# Fitting a nanobody to an acidic site on acyl carrier protein

The chemical problem at this site was a surface where acidic and hydrophobic side chains lie close together. A binder covering it has to bury the greasy parts without stranding carboxylates away from water or a polar partner. The target was acyl carrier protein from Rhodovibrio, and the binder was a nanobody (VHH). All structures and binding changes here were predicted by computation, not observed in experiments.

Target sequence: MTTFEQVREVLASTLQLGDSVKTFTPETGLLDEIPEFDSMAVVNVVAGLEEHFDIVIDDEELTAEHFATLGSLTVFVDDKLTANAA

Starting nanobody: DVQLVESGGGLVHPGGSLRLSCAASGRTRSVFSMGWFRQAPGKDREFVAAINILRGPTYYADSVQGRFTISRDNDKNSVYLQMNSLKPEDTAVYYCAANETALPRRRAENVDYWGRGTQVTVSS

Predicted complex (target, then binder):
């Protein structure tokens, strides 16, 4: 599974979105478009990403841009994975 | 965009208290930190206090530590500044600030959104 597909699955399980995530693309908006994606969702999704990818994400790294679209969140996760592999 | 509206300013004697409120509206889901700056006449806008909206750590300028308390109400997209033991040096226009970063900005040039300001005057 690609990072994109894995991030999409974390969103589905964390926000209980079910099969609706299968229509998501990198351009799909998160904070502005998904009703379930409020401030608590940010915290819960970050925790889900940490568990799934076995990474550490500090709140101090986070900006709203990271959660603008599924693509931007995927890039953020890829950057974390690349930094850990180095 | 994000709009910020301050309230609660006024005139108070030294040693008194005031509580400022800031209500956010618009694209508030993008606001990851909020806080307060102040500007005295002829001076630069300076950091006062901030809060990480996501998990709640608070931050204070040394000059207000122990006298001011910032808090939030996530249901109302609002933050509050409780100002106790007020001094004439606290006289300023107080501005609400909001950022899309969870780490609050301590320098005015890095703030994403500003309120209109509310006057606080501490005078005998």
């Amino acid at each position: 599974m690609t990072t994109f597909e894995q991030v999409r699955e974390v969103l589905a399980s964390t926000l209980q979105l079910g099969d609706s995530v299968k229509t998501f693309t990198p351009e799909t908006g998160l904070l502005d478009e998904i009703p379930e994606f409020d401030s608590m969702a940010v915290v819960n999704v970050v925790a889900g990403l940490e568990e799934h990818f076995d990474i550490v994400i500090d709140d101090e790294e986070l900006t709203a841009e990271h959660f603008a679209t599924l693509g931007s969140l995927t890039v953020f996760v890829d950057d974390k994975l690349t930094a850990n592999a180095a | 965009d994000v709009q910020l509206v301050e309230s609660g300013g006024g005139l108070v004697h030294p040693g008194g208290s005031l509580r400022l409120s800031c209500a956010a509206s618009g694209r508030t889901r993008s606001v990851f930190s909020m806080g307060w700056f102040r500007q005295a006449p002829g001076k630069d806008r300076e950091f006062v206090a901030a809060i990480n909206i996501l998990r709640g750590p608070t931050y204070y300028a040394d000059s207000v530590q122990g006298r001011f308390t910032i808090s939030r109400d996530n249901d109302k997209n609002s933050v509050y500044l409780q100002m106790n033991s007020l001094k004439p040096e606290d006289t300023a226009v107080y501005y609400c600030a909001a950022n899309e970063t969870a780490l609050p900005r301590r320098r005015a040039e890095n703030v994403d959104y500003w309120g209109r300001g509310t006057q606080v005057t501490v005078s005998s």

Numbering is sequential along each chain, not by an antibody scheme. Target residues are labelled as such, and all others belong to the nanobody. Each round was compared with the baseline, the best design up to that point.

## Round 1: F32->V and Y59->I

F32, in CDR1, rested against target V42, L62, T63, A64 and F67, while Y59, in CDR2, grazed target E60. Note: the pair was expected to weaken the complex greatly. No reliable pose emerged. Valine may be too short to fill the hydrophobic patch, although either swap could have been responsible.

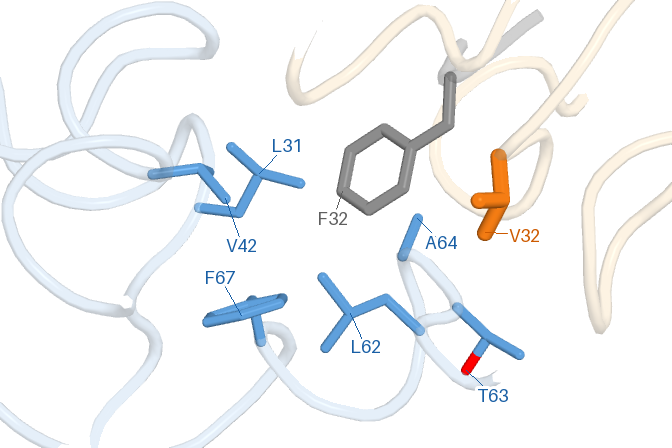
F32->V near target V42, L62 and F67, with the old side chain gray, the new one orange and target residues blue, as in all close-ups. Dashes in these pictures mark polar contacts in a single prediction; the description keeps to bonds found in a majority of the models.

## Round 2: R27->S and T101->K

R27, in CDR1, formed a salt bridge with target D32, and T101, in CDR3, leaned on target T63. With these swaps, predicted binding weakened sharply. The model could not place the nanobody with confidence. Serine cannot form that salt bridge, and lysine may have crowded the interface, but the effects were not separated.

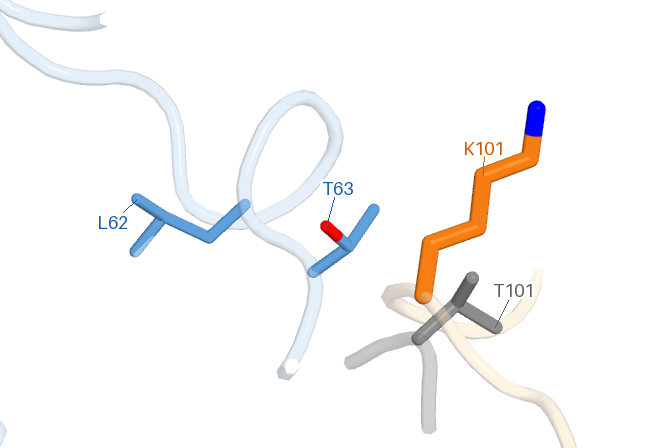
T101->K beside target L62 and T63.

## Round 3: I53->H

I53, in CDR2, only brushed target S39. For the I53->H variant, predicted binding deteriorated. H53 found no lasting contact. L54 gained contact with target D59 and L62, and R55 paired with target E50, while E100 stopped packing against target A64. Histidine may have shifted the loop unfavorably.

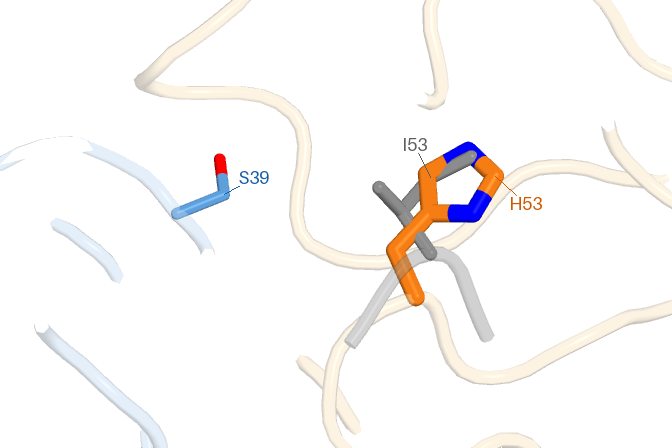
I53->H near target S39.

## Round 4: L54->F

L54, in CDR2, sat against target V42. Note: L54->F was expected to weaken the complex considerably. Yet F54 touched target V42, V43, D59 and L62, and R55 gained a salt bridge to target E50. These contacts did not explain the loss, though a ring pressed against the D59 carboxylate could have been costly.

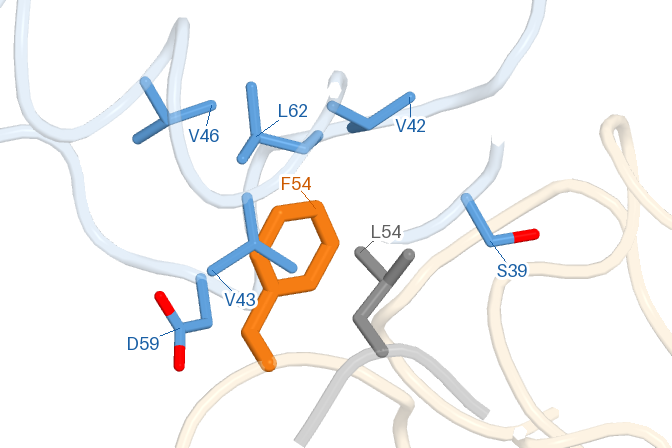
L54->F among target V42, V43, D59 and L62.

## Round 5: F32->W and T101->I

F32 occupied the patch around target V42, L62 and F67, and T101 touched target T63. With both enlarged, modelled binding fell steeply. No dependable arrangement of the complex was found. One or both replacements may have been too bulky.

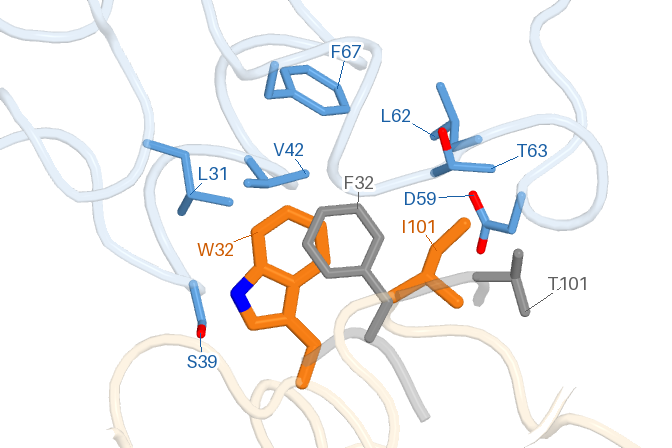
F32->W and T101->I with target V42, L62, T63 and F67.

## Round 6: F32->S

This round changed only the phenylalanine lying against target V42, L62, T63, A64 and F67. For the F32->S variant, predicted binding deteriorated severely. The pose became uncertain. This isolated the importance of F32, probably because a small polar side chain leaves the hydrophobic patch uncovered.

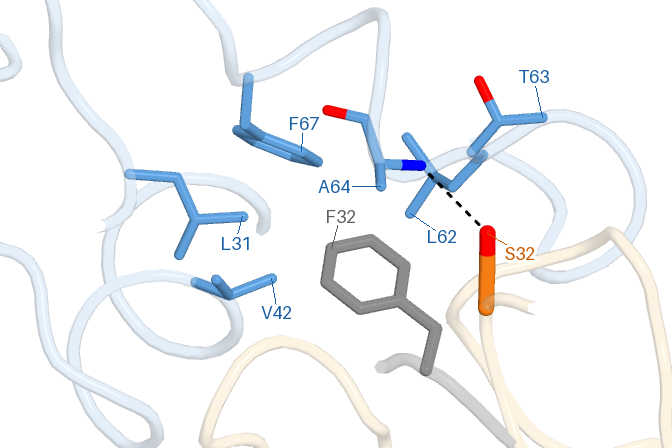
F32->S facing target V42, L62, A64 and F67.

## Round 7: E100->H

E100, in CDR3, packed against target A64 and shared a backbone-to-backbone hydrogen bond with it. Note: E100->H was expected to strengthen the complex, and it became the baseline. H100 kept both interactions and added a hydrogen bond from its backbone to target T63, although T101 no longer packed there. Removing a negative charge near an acidic surface plausibly helped.

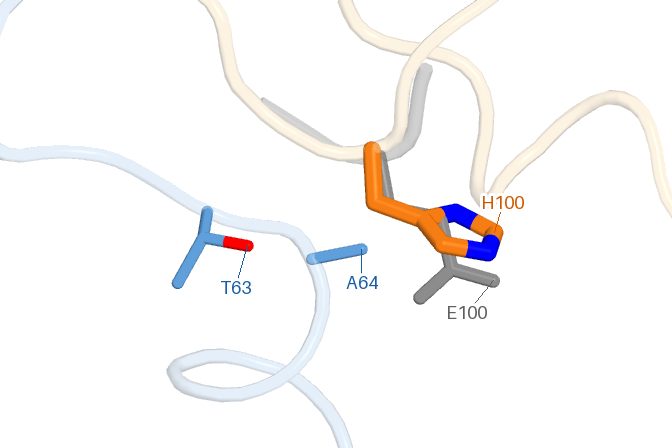
E100->H beside target T63 and A64.

## Round 8: R29->M and L103->I

R29, in CDR1, hydrogen-bonded to the backbone of target L31, I34, P35 and F37 and lay against target L31 and D38. L103, in CDR3, touched target E60. With these swaps, computed binding weakened greatly. M29 contacted target D32 and D38 without the hydrogen bonds, and I103 touched target D59 and E60. Methionine's inability to donate to backbone carbonyls was a likely cost, though I103 may have contributed.

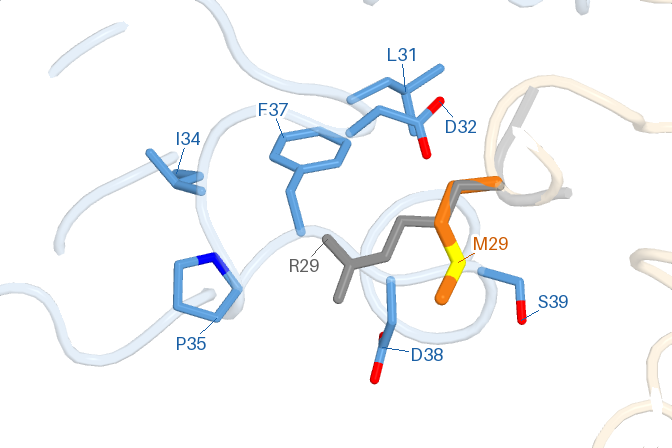
R29->M at the target loop containing L31, I34, P35 and F37.

## Round 9: R29->H and R55->M

R29 held the target loop's backbone, and R55, in CDR2, formed a salt bridge with target D59. For this variant, predicted binding deteriorated markedly. H29 touched target L31, D32 and D38 but made none of arginine's hydrogen bonds. M55 lay against target V43 and D59, and R27 lost its bridge to target D32. The combined loss of polar contacts probably outweighed the new packing.

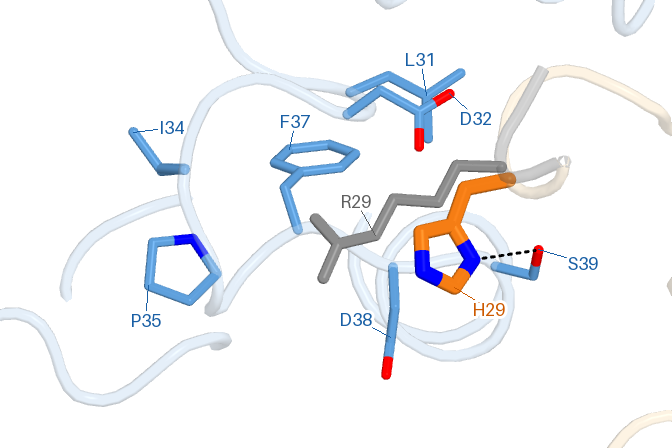
R29->H near target L31, D32 and D38.

## Round 10: F32->W and A102->S

F32 covered the hydrophobic patch. A102, in CDR3, touched target D59 and shared a backbone hydrogen bond with target L62. Note: the pair was expected to weaken the complex substantially. W32 retained phenylalanine's partners, and S102 kept the backbone bond while adding one to the backbone of target D59. However, the hydrogen bonds from R29 to target L31 and from H100 to target T63 disappeared, suggesting a disturbed fit.

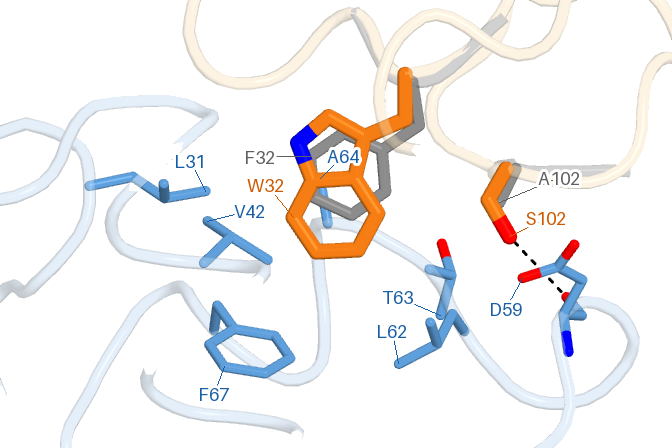
F32->W and A102->S with target V42, D59, L62 and F67.

## Round 11: N52->S and H100->E

N52, in CDR2, hydrogen-bonded to target D59, and H100 engaged target T63 and A64. With these swaps, modelled binding weakened. S52 kept its hydrogen bond, whereas E100 retained only the backbone bond to target A64. R55 also gained bonds to target E50 and I57. Since this undid round 7, the restored glutamate was the likelier cause.

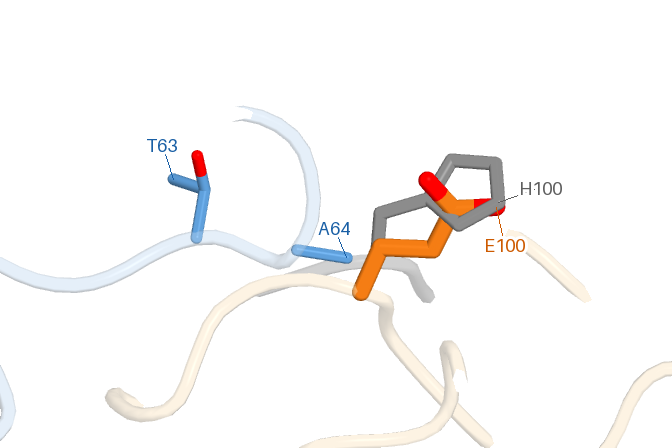
H100->E beside target T63 and A64.

## Round 12: S30->L

S30, in CDR1, barely reached target L31 and A64. For the S30->L variant, predicted binding persisted about unchanged, so the baseline stayed. L30 settled against both residues, but the hydrogen bonds from R29 to target L31 and from N52 to target D59 were lost. Gains and losses may have cancelled.

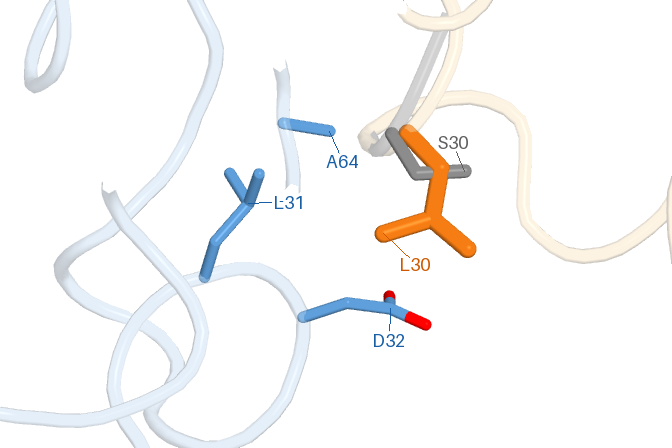
S30->L near target L31, D32 and A64.

## Round 13: A102->L

A102 touched target D59 while its backbone bonded to that of target L62. Note: A102->L was expected to weaken the complex greatly. L102 kept the bond and packed against both residues, but R55 lost its packing on target D59. Leucine probably crowded a tight space beside the carboxylate.

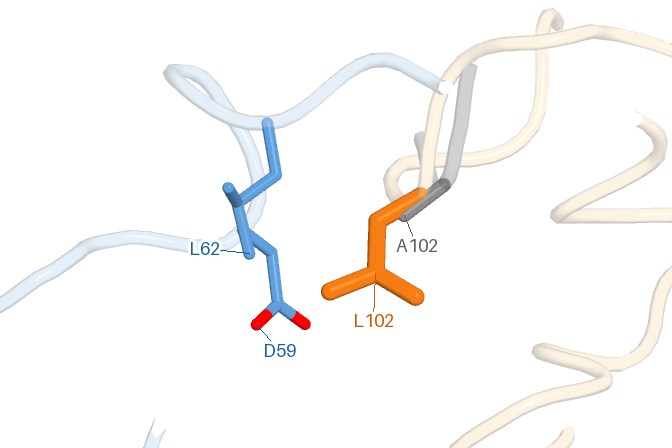
A102->L against target D59 and L62.

## Round 14: R55->T and L103->R

R55 was salt-bridged to target D59, and L103 rested on target E60. With these swaps, predicted binding improved, and both entered the baseline. T55 hydrogen-bonded to target D59, while R103 kept leucine's packing and added a salt bridge to target E60. Y59 also gained a hydrogen bond to that glutamate, although H100 lost its bond to target T63. Giving both carboxylates polar partners probably helped, but neither swap was tested alone.

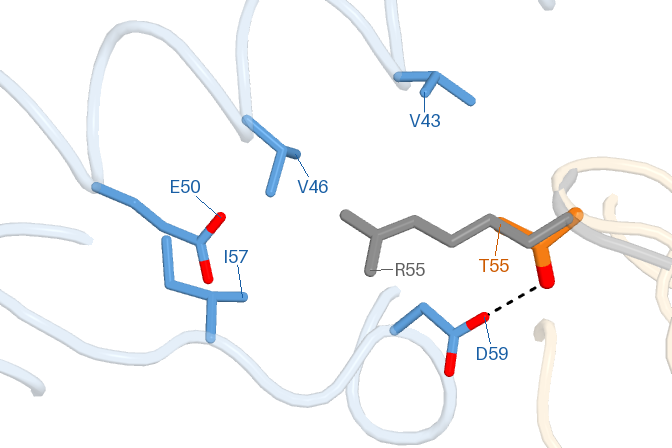
R55->T near target V43, E50 and D59.

## Round 15: A102->Y and R103->H

A102 was backbone-bonded to target L62, and R103 paired with target E60. For this variant, computed binding deteriorated sharply. The model settled on no trustworthy pose. Tyrosine may have overfilled the space, and mostly neutral histidine is a poor substitute for arginine's charge.

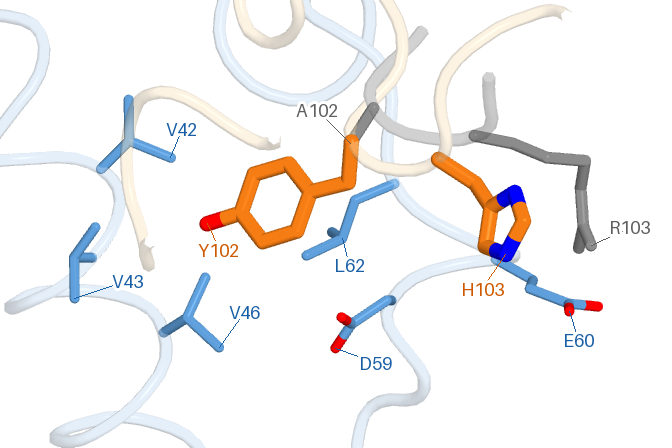
A102->Y and R103->H with target D59, E60 and L62.

## Round 16: S30->W and T101->S

S30 skimmed target L31 and A64, and T101 touched target T63. Note: the pair was expected to strengthen the complex, and both swaps were carried forward. W30 spread across target L31, D32, A64, E65 and A68 and hydrogen-bonded to D32. S101 made only glancing contact. H100 gained packing and a hydrogen bond with target E65, while R29 lost its bond to target L31. Tryptophan's broad ring and NH donor plausibly suited this mixed surface, though the smaller S101 may also have mattered.

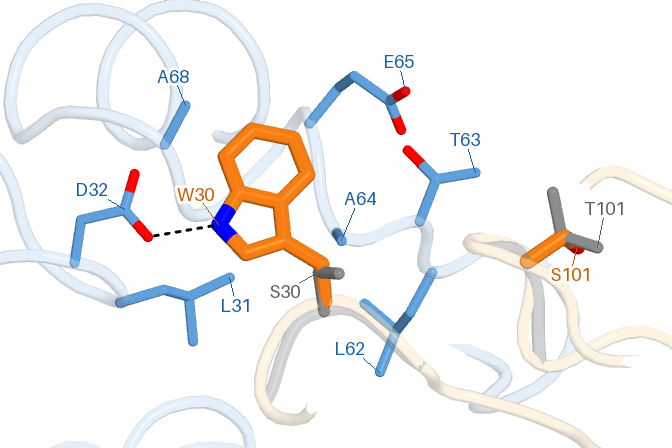
S30->W and T101->S with target L31, D32, T63, A64, E65 and A68.

## Round 17: R29->W

R29 lay against target L31, F37 and D38 and hydrogen-bonded to the backbone of target I34, P35 and F37. With R29->W, predicted binding weakened drastically. No convincing pose remained. Like methionine and histidine, tryptophan presumably could not reproduce arginine's reach and spread of hydrogen-bond donors.

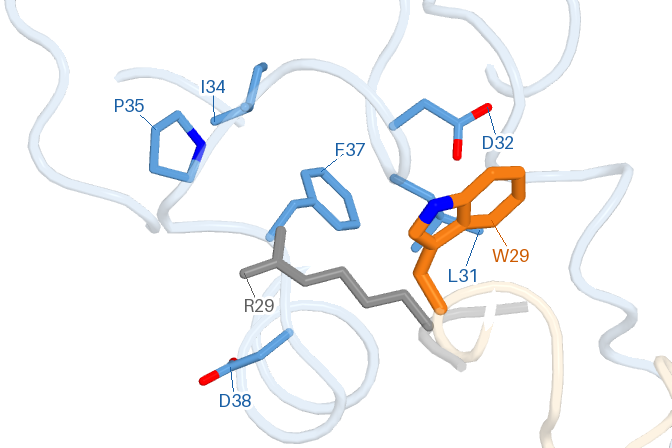
R29->W laid onto the earlier design's pose, near target I34, P35, F37 and D38.

## Round 18: N52->S

N52 hydrogen-bonded to target D59. For the N52->S variant, predicted binding stayed about level, and the swap was not kept. S52 preserved the bond, and A102 gained contact with the same aspartate. Either small donor seemed adequate, which further implicated H100->E in round 11.

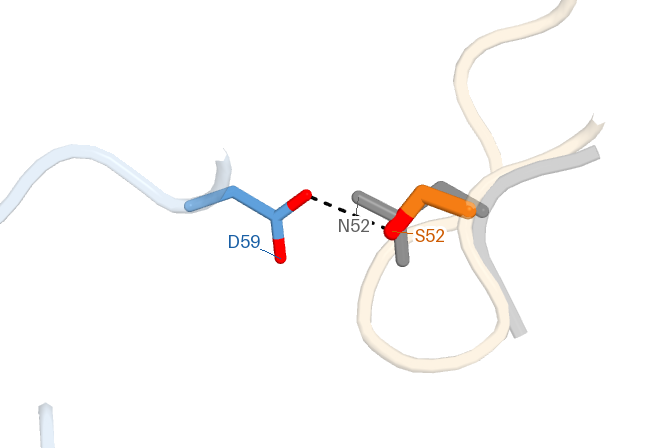
N52->S beside target D59.

## Round 19: F32->Y and S101->G

F32 filled the patch around target V42, L62 and F67, while S101 grazed target E60, L62 and T63. Note: the pair was expected to weaken the complex severely. The nanobody could not be reliably positioned. A buried hydroxyl, a more flexible CDR3, or both may have been responsible.

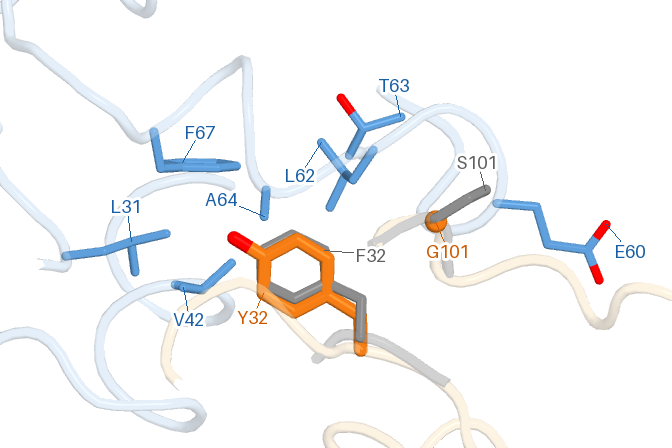
F32->Y and S101->G laid onto the earlier design's pose, with target V42, L62, T63 and F67.

## What the predictions favor

The best design came from round 16 and carried S30->W, R55->T, E100->H, T101->S and L103->R. Its modelled interface was confident, and its predicted binding was far better than the starting nanobody's.

Final nanobody: DVQLVESGGGLVHPGGSLRLSCAASGRTRWVFSMGWFRQAPGKDREFVAAINILTGPTYYADSVQGRFTISRDNDKNSVYLQMNSLKPEDTAVYYCAANHSARPRRRAENVDYWGRGTQVTVSS

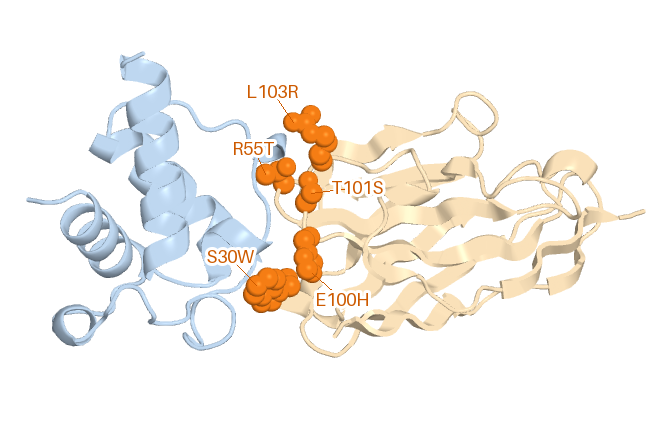
The whole final complex, with the target pale blue, the nanobody pale orange and side chains that differ from the start as orange spheres.

The predictions favored two CDR1 anchors: phenylalanine at 32, on the patch around target V42, L62 and F67, and arginine at 29, bonding to the target loop's backbone. Every variant that replaced either fared far worse, though most carried a second swap. Beside them, R27 paired with target D32, and tryptophan at 30, introduced with serine at 101, extended the interface.

The target's acids were best met by donors or positive charge: asparagine or serine at 52 and threonine at 55 for target D59, Y59 and arginine at 103 for target E60, and histidine at 100 for target E65. In CDR3, positions 100 and 102 supplied backbone bonds to target A64 and L62, with alanine favored at 102.

The predictions argued against glutamate at 100, histidine at 53, phenylalanine in place of leucine at 54, and bulk at 102. Extra contacts alone were a poor guide, since larger side chains at 54 and 102 touched more of the target yet were predicted to bind far more weakly.